# Reshaping a nanobody's interface with a bacterial transcriptional regulator

The starting design is a 119-residue nanobody that sits against a bacterial transcriptional regulator. Because the structures are modeled, every effect on binding described here is a prediction, not a measurement.

Target: MSSTLEYIEFICNQIDEEWHPSYRKMFGDYFVYIRNKPIILVCDDVAYVKKLPCIASLMKDAESDIPFQGANEWYILDIEDRALVDEVVSALEKVSTVPLKRKRKKTP

Starting nanobody: EVQLVESGGGVVQPGGSLRLSCAASGSIASLNELYWYRQAAGIERELIATILSLDITMYVDSVKGRFTISRDNSENTMYLQMNSLRAEDTGLYYCAARRIIRRGTLHYWGQGTLVTVSS

The predicted pose of the binder on its target:
């Protein structure tokens, strides 16, 4: 089973453009990327986010499920709750970013 | 300036095992997403395993339970352990990586190592 492209595009539209949402299809499912980080996994038209301490309070009332064979449980994200989505995305993107101490030139 | 070099390919019988290595010339810890692809003759390159941010690992269905992706940051090497090999696993295996930088993403590819599964 897989998610429809229409649903993925709907999810991306629920996300503020400042986050630069995009998506990649992987293994028949989709990851929605936030500032080039994979944050929301979409399987069978259900949106999931990884269970991390930084969102535990935000997701205290959320359901959990196993998104694919062999995975741990992830929180199911209510993508229609735009305020919740923004807070969750913000918290997860922060922990996905390695702090940069750029004192040297970097060749693109 | 990261270079990726695969090794460990070879000829193996069905049911056998191989372990592929992907050595990085720079720090593998700085690579945010790590990938193994394979390509059989006449077929598009297929993503088969990945390690994503937050150490999420995923596999294509045809290799689940048989292949394991891993990395060893102290050795600057990523691995693909391939067990219970089948004739359809024959192909050229590439490692690849993405590094997330302030202004986008850098992409790195190895040149491939050949795996042949034949009786």
């Amino acid at each position: 089973m897989s998610s429809t492209l229409e649903y993925i595009e709907f999810i991306c539209n629920q996300i503020d453009e400042e986050w630069h949402p995009s998506y990649r299809k992987m293994f028949g499912d989709y990851f929605v990327y936030i500032r080039n980080k994979p944050i929301i996994l979409v399987c069978d038209d259900v949106a999931y986010v990884k269970k991390l301490p930084c969102i535990a309070s935000l997701m205290k009332d959320a359901e959990s499920d196993i998104p694919f064979q062999g995975a741990n449980e992830w929180y199911i994200l209510d993508i229609e709750d735009r305020a919740l989505v923004d807070e969750v995305v913000s918290a997860l993107e922060k922990v996905s970013t390695v702090p940069l101490k750029r004192k040297r030139k970097k060749t693109p | 300036e990261v270079q990726l070099v695969e090794s460990g390919g070879g000829v193996v019988q069905p049911g056998g095992s191989l372990r592929l290595s992907c050595a990085a010339s720079g720090s593998i810890a700085s690579l945010n997403e790590l990938y193994w692809y394979r390509q059989a003759a006449g077929i598009e390159r297929e993503l088969i395993a990945t390690i994503l941010s937050l150490d999420i690992t995923m596999y294509v269905d045809s290799v689940k339970g048989r292949f394991t992706i891993s990395r060893d940051n102290s050795e600057n090497t990523m691995y693909l352990q391939m067990n219970s090999l089948r004739a359809e696993d024959t192909g050229l295996y590439y490692c690849a990586a993405r590094r997330i930088i302030r202004r986008g993403t850098l992409h790195y590819w190895g040149q491939g190592t050949l795996v042949t599964v034949s009786s």

Numbering is sequential along each chain and follows no antibody scheme.

The binder's CDR2 loop lies across a largely hydrophobic surface that includes target Met26, Phe27, Phe31, Pro38, Phe68 and Trp74. Framework residues Leu47 and Val60 also lean on target Phe27. In CDR1, Glu33 forms a salt bridge with target Arg24, and Tyr35 hydrogen-bonds to the same arginine. CDR3 places Arg98 near target Arg24 and Ile100 against target Asn36.

This design is the first baseline. Any variant that improves on the baseline takes its place.

## Variant 1: p.Leu52Tyr

With p.Leu52Tyr in CDR2, predicted binding is much weaker. The leucine nestles among target Met26, Phe31 and Pro38, whereas the variant cannot be placed reliably on the target. A larger, rigid ring with a polar tip probably fits this nonpolar spot poorly.

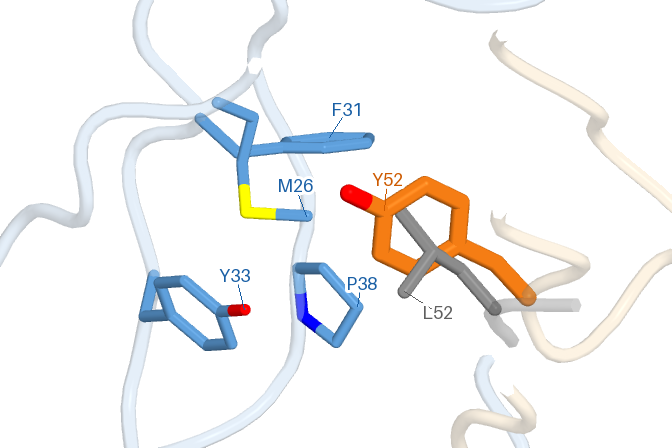
Close-up of p.Leu52Tyr, with the old side chain in gray, the new one in orange, and target Met26, Phe31, Tyr33 and Pro38 in blue. These views use one predicted model apiece and draw its polar contacts as dashes; only those that persist from model to model count as bonds in the text.

## Variant 2: p.Ile56Ser

The CDR2 mutation p.Ile56Ser makes predicted binding far weaker. Binder Ile56 rests against target Phe31, Lys50 and Trp74, and no convincing pose emerges with serine. A small polar side chain likely leaves those aromatic rings without a hydrophobic partner.

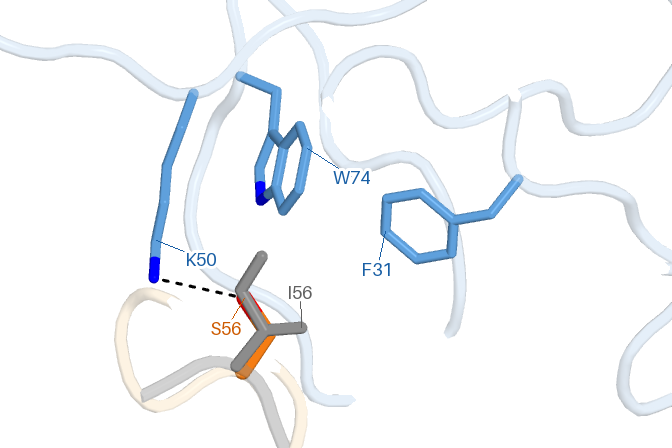
The p.Ile56Ser site beside target Phe31, Lys50 and Trp74.

## Variant 3: p.Glu33Asp + p.Ile100Val

Predicted binding is weaker when p.Glu33Asp in CDR1 is paired with p.Ile100Val in CDR3. Aspartate keeps the hydrogen bond to target Tyr33 but loses the salt bridge to target Arg24. Valine still meets target Asn36, while binder Thr50 slips off target Phe27. Aspartate's shorter reach is a plausible cause, though this variant cannot separate the mutations.

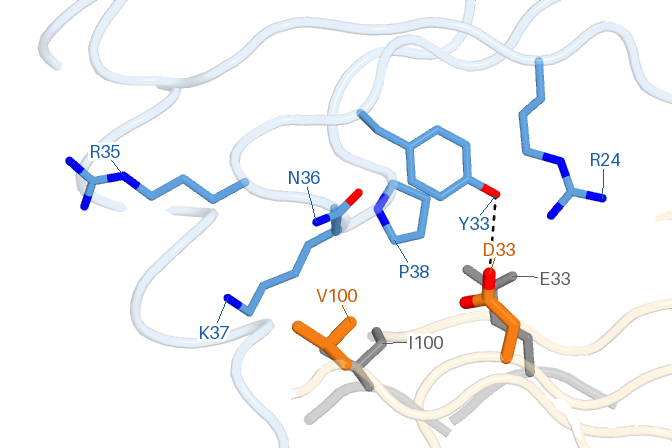
Mutations p.Glu33Asp + p.Ile100Val, with target residues including Arg24, Tyr33 and Asn36.

## Variant 4: p.Leu52Val

Shortening a CDR2 side chain with p.Leu52Val gives weaker predicted binding. The pose becomes uncertain, so new contacts cannot be assigned. Valine is still hydrophobic, but it branches nearer the backbone and may not fill leucine's space between target Met26, Phe31 and Pro38.

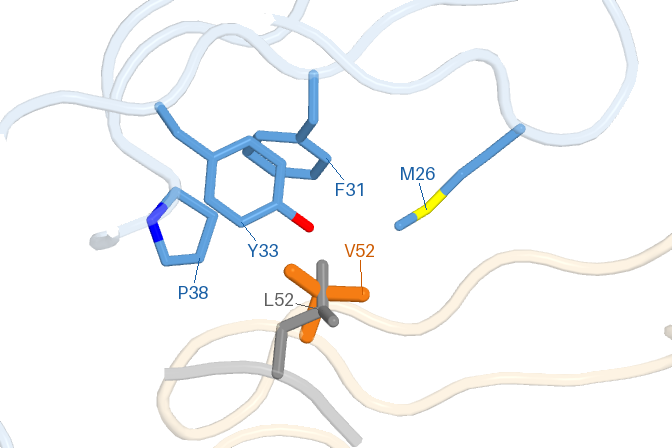
Target Met26, Phe31, Tyr33 and Pro38 around p.Leu52Val.

## Variant 5: p.Ser53Lys + p.Tyr59His

Together, the CDR2 mutations p.Ser53Lys + p.Tyr59His leave predicted binding much weaker. In the baseline, binder Ser53 sits on target Pro38 and binder Tyr59 only grazes target Phe27. The variant has no dependable pose. A long, charged lysine may be hard to fit in serine's place, but histidine could also contribute.

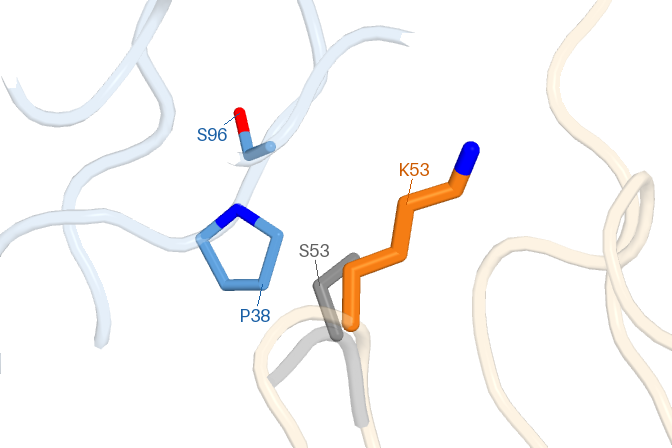
The p.Ser53Lys mutation near target Pro38 and Ser96.

## Variant 6: p.Leu52Trp + p.Asp55Lys

For p.Leu52Trp + p.Asp55Lys, both in CDR2, predicted binding is far weaker. No reliable arrangement of the complex emerges. Tryptophan may overfill the space bounded by target Met26, Phe31 and Pro38. Binder Asp55 lightly touches target Lys50, so reversing its charge could add repulsion. Either or both may be responsible.

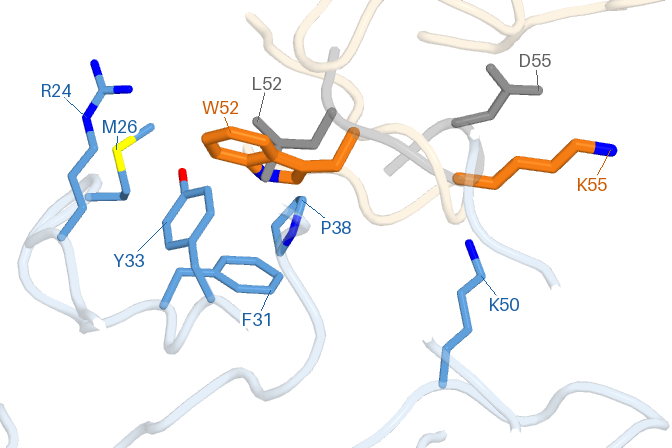
Mutations p.Leu52Trp + p.Asp55Lys, with target residues including Met26, Phe31, Pro38 and Lys50.

## Variant 7: p.Ser53Pro + p.Leu54Met

The adjacent CDR2 mutations p.Ser53Pro + p.Leu54Met make predicted binding stronger. Proline keeps the contact with target Pro38 and adds target Ser96. Methionine retains the backbone hydrogen bond to target Lys50 and the packing against target Leu52 and Val95, and extends to target Leu92 and Ser96. Binder Asp55 also gains a backbone hydrogen bond to target Lys50.

Proline may steady the loop while flexible methionine settles against the target helix. Both mutations enter the baseline.

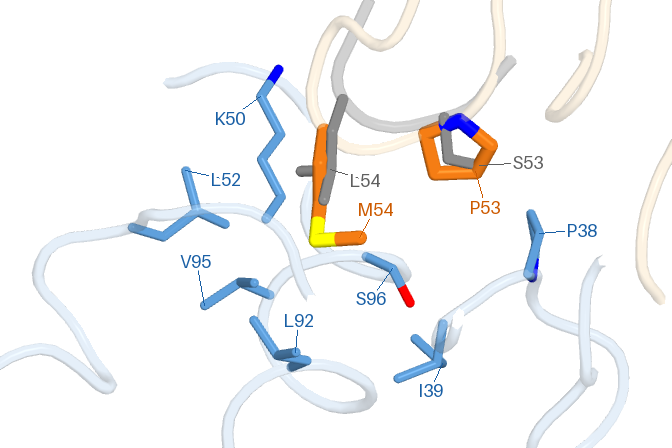
Mutations p.Ser53Pro + p.Leu54Met, with target residues including Pro38, Lys50, Leu92, Val95 and Ser96.

## Variant 8: p.Met58Trp

Predicted binding becomes much weaker with p.Met58Trp in CDR2. The methionine lies among target Phe27, Phe31 and Phe68, and its flexible, sulfur-containing chain suits aromatic neighbors. Tryptophan yields no trustworthy pose, perhaps because it is too bulky and rigid for that cluster.

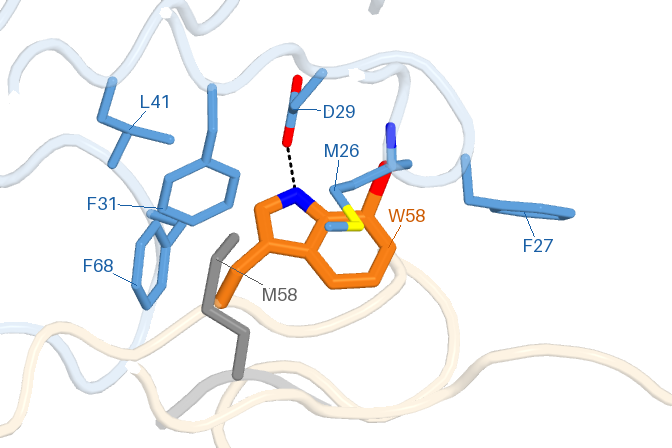
The p.Met58Trp site among target residues including Phe27, Phe31 and Phe68.

## Variant 9: p.Arg98Lys + p.Ile101Asn

In CDR3, p.Arg98Lys + p.Ile101Asn results in weaker predicted binding. The baseline's Arg98 packs against target Arg24 despite their shared positive charge. Lysine keeps the charge nearby but loses the packing, and asparagine gives up isoleucine's faint contact with target Asn36. In CDR2, contacts with target Leu92, Val95 and Ser96 also disappear. Arginine's flat end group may offer a surface that lysine lacks, although neither mutation is isolated here.

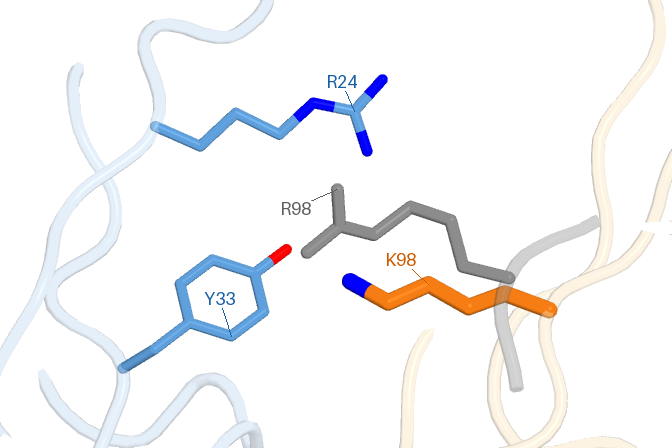
The p.Arg98Lys mutation beside target Arg24 and Tyr33.

## Variant 10: p.Arg98Phe

Removing that CDR3 charge with p.Arg98Phe makes predicted binding far weaker. Phenylalanine still lies against target Arg24, but the nanobody shifts. Binder Ile100 picks up target Tyr33, while CDR2 loses its packing with target Leu92 and Ser96, along with the backbone bond from binder Asp55 to target Lys50. Any relief from repulsion appears to be outweighed by the altered seating.

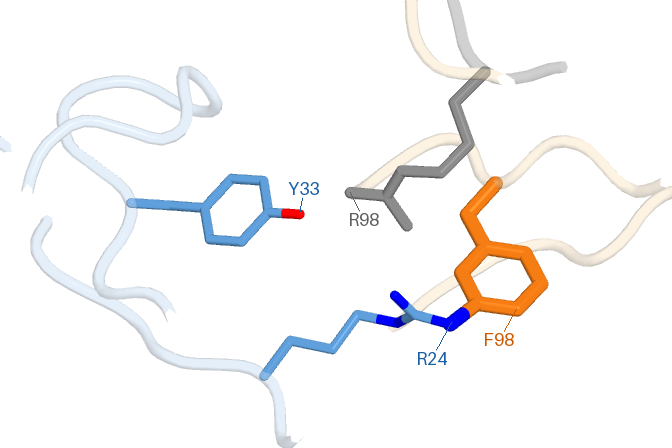
Target Arg24 and Tyr33 next to p.Arg98Phe.

## Variant 11: p.Met58Arg + p.Arg103Gly

With p.Met58Arg in CDR2 and p.Arg103Gly in CDR3, predicted binding is much weaker. The complex has no well-defined pose. Arginine would bring a charge among target Phe27, Phe31 and Phe68, which is probably costly. Binder Arg103 only brushes target Asn36, but glycine could loosen its loop, so the cause remains open.

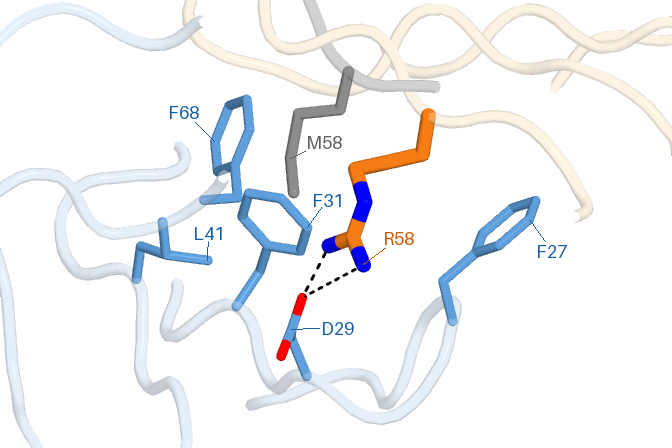
The p.Met58Arg site with target Phe27, Asp29, Phe31, Leu41 and Phe68.

## Variant 12: p.Pro53Ser

Restoring the original CDR2 serine through p.Pro53Ser gives weaker predicted binding. Serine touches target Pro38 but not target Ser96. Binder Met54 loses target Leu92, and binder Ile100 loses target Lys37. Since the methionine is retained, this variant isolates a contribution from proline, plausibly through the restraint its ring puts on the backbone.

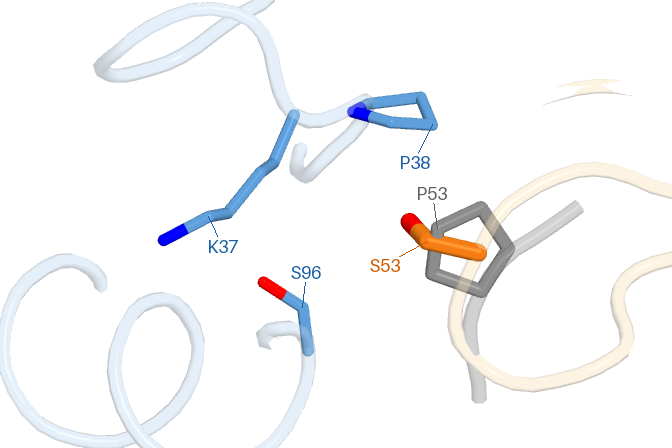
The p.Pro53Ser mutation alongside target Lys37, Pro38 and Ser96.

## Variant 13: p.Tyr59Val + p.Arg98Tyr

Predicted binding is far weaker for p.Tyr59Val + p.Arg98Tyr, which alters CDR2 and CDR3. These replace a tyrosine that skims target Phe27 and the arginine resting on target Arg24, and the resulting pose is unreliable. The outcome echoes the earlier aromatic swap at binder position 98, though valine may share the responsibility.

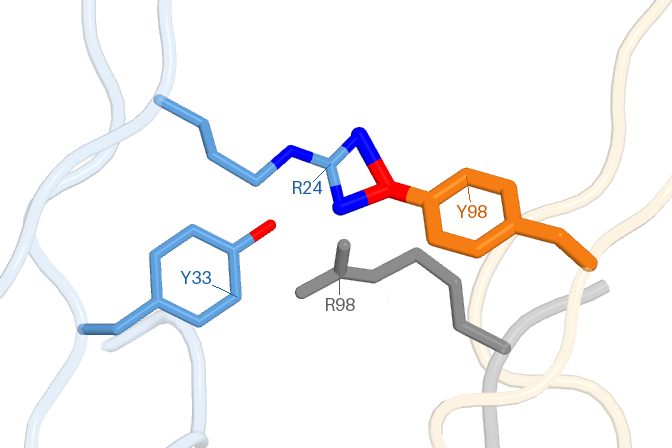
Close-up of p.Arg98Tyr with target Arg24 and Tyr33.

## Variant 14: p.Ile100Val

On its own, p.Ile100Val in CDR3 makes predicted binding stronger. Isoleucine contacts target Asn36 and Lys37, while the smaller valine keeps only target Asn36 in this model, so the contacts do not explain the gain. Val100 joins the baseline. This points toward p.Glu33Asp as the liability in variant 3, although the surrounding sequence has since changed.

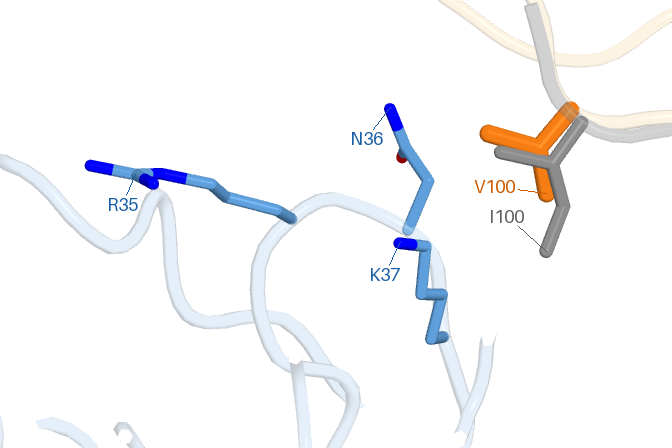
The p.Ile100Val site beside target Arg35, Asn36 and Lys37.

## Variant 15: p.Thr57Ile + p.Thr105Ile

Combining p.Thr57Ile in CDR2 with p.Thr105Ile in CDR3 brings stronger predicted binding. Binder position 57 only grazes target Phe68, before and after. At binder position 105, a glancing touch on target Asn36 becomes real packing. Isoleucine's extra nonpolar surface may help there, but the credit cannot be divided. Both mutations are carried forward.

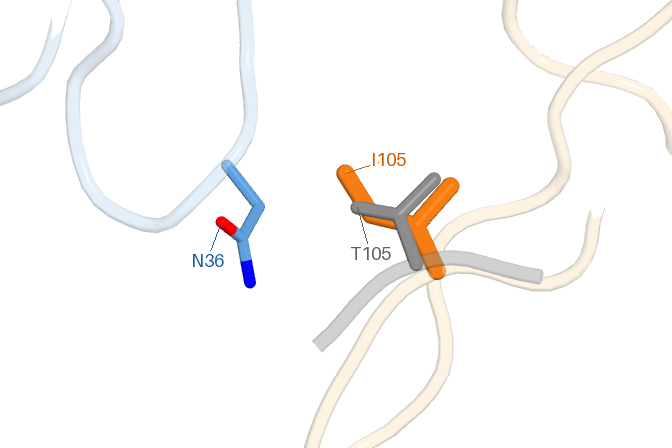
The p.Thr105Ile mutation next to target Asn36.

## Variant 16: p.Arg98Thr

After p.Arg98Thr in CDR3, predicted binding is much weaker. Threonine makes no lasting contact with the target, the nanobody moves, and binder Pro53 loses target Ser96. Taken with the other replacements here, this suggests that arginine's length and shape against target Arg24 help seat the binder despite the like charges.

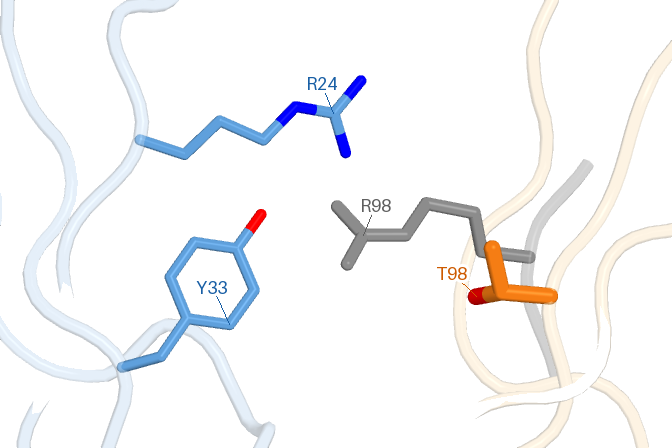
Target Arg24 and Tyr33 alongside p.Arg98Thr.

## Variant 17: p.Tyr35Leu + p.Ile57Phe

Pairing p.Tyr35Leu in CDR1 with p.Ile57Phe in CDR2 leaves predicted binding weaker. Leucine has no hydroxyl and loses the hydrogen bond to target Arg24. Binder Tyr37 forms one instead, but binder Glu33 stops packing against target Tyr33 and Pro38. Phenylalanine, like isoleucine, hardly meets target Phe68. The CDR1 change looks the likelier cause, though it is not tested alone.

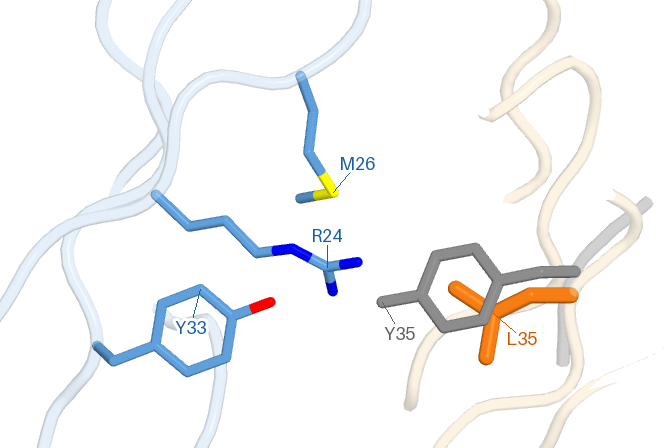
The p.Tyr35Leu site with target Arg24, Met26 and Tyr33.

## Variant 18: p.Ala29Tyr + p.Ser30Gly

Predicted binding is essentially unchanged by p.Ala29Tyr + p.Ser30Gly in CDR1. Tyrosine reaches target Lys101, where alanine has no consistent contact, and binder position 30 trades a light touch on target Leu100 for one on target Val98. These peripheral contacts may matter little, or the effects may cancel. Neither mutation is kept.

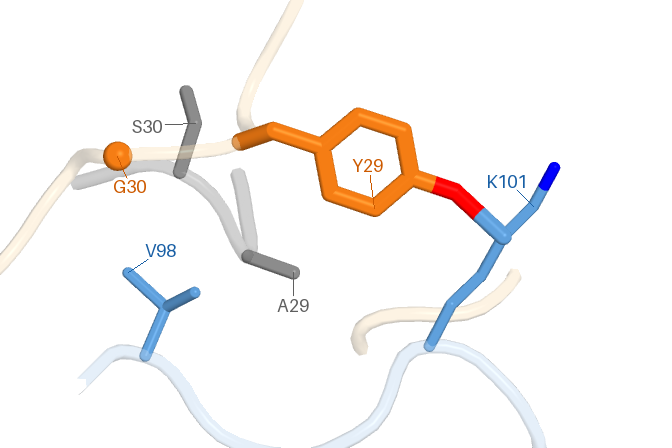
Mutations p.Ala29Tyr + p.Ser30Gly near target Val98 and Lys101, with the old binder overlaid on the new pose.

## The resulting design

The best design carries p.Ser53Pro + p.Leu54Met + p.Thr57Ile + p.Ile100Val + p.Thr105Ile. Its predicted binding is much stronger than the starting design's, and its interface is modeled with confidence.

Final nanobody: EVQLVESGGGVVQPGGSLRLSCAASGSIASLNELYWYRQAAGIERELIATILPMDIIMYVDSVKGRFTISRDNSENTMYLQMNSLRAEDTGLYYCAARRVIRRGILHYWGQGTLVTVSS

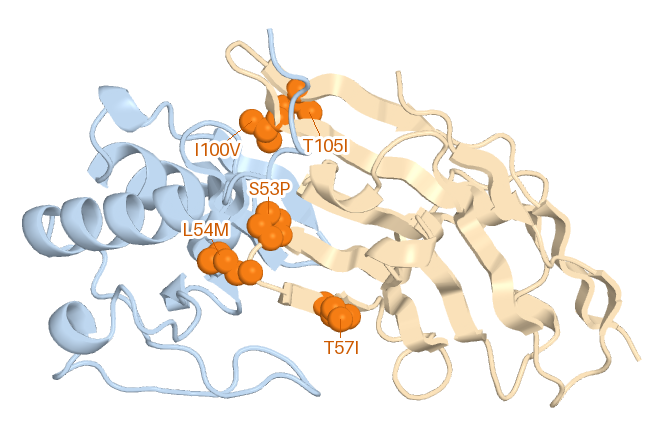
The whole final complex, with the target in pale blue, the binder in pale orange, and side chains that differ from the start as orange spheres.

## What this target wants from a binder

The predictions favor a closely fitted hydrophobic core in CDR2, with binder Leu52, Ile56 and Met58 around target Phe31 and its neighbors. Beside it, they favor binder Pro53, accompanied by Met54, against the target helix, and backbone hydrogen bonds to target Lys50.

Around target Arg24, the preferred binder residues are a long acidic Glu33, a hydrogen-bonding Tyr35 and, despite its charge, Arg98. Near target Asn36, the models favor the branched nonpolar side chains of binder Val100 and Ile105, the latter tested only together with Ile57.

The predictions argue against resizing binder Leu52, making position 56 small and polar, or putting bulk or charge at position 58. They also discourage replacing binder Arg98 merely to remove an apparent charge clash, since every variant that replaces it has weaker predicted binding.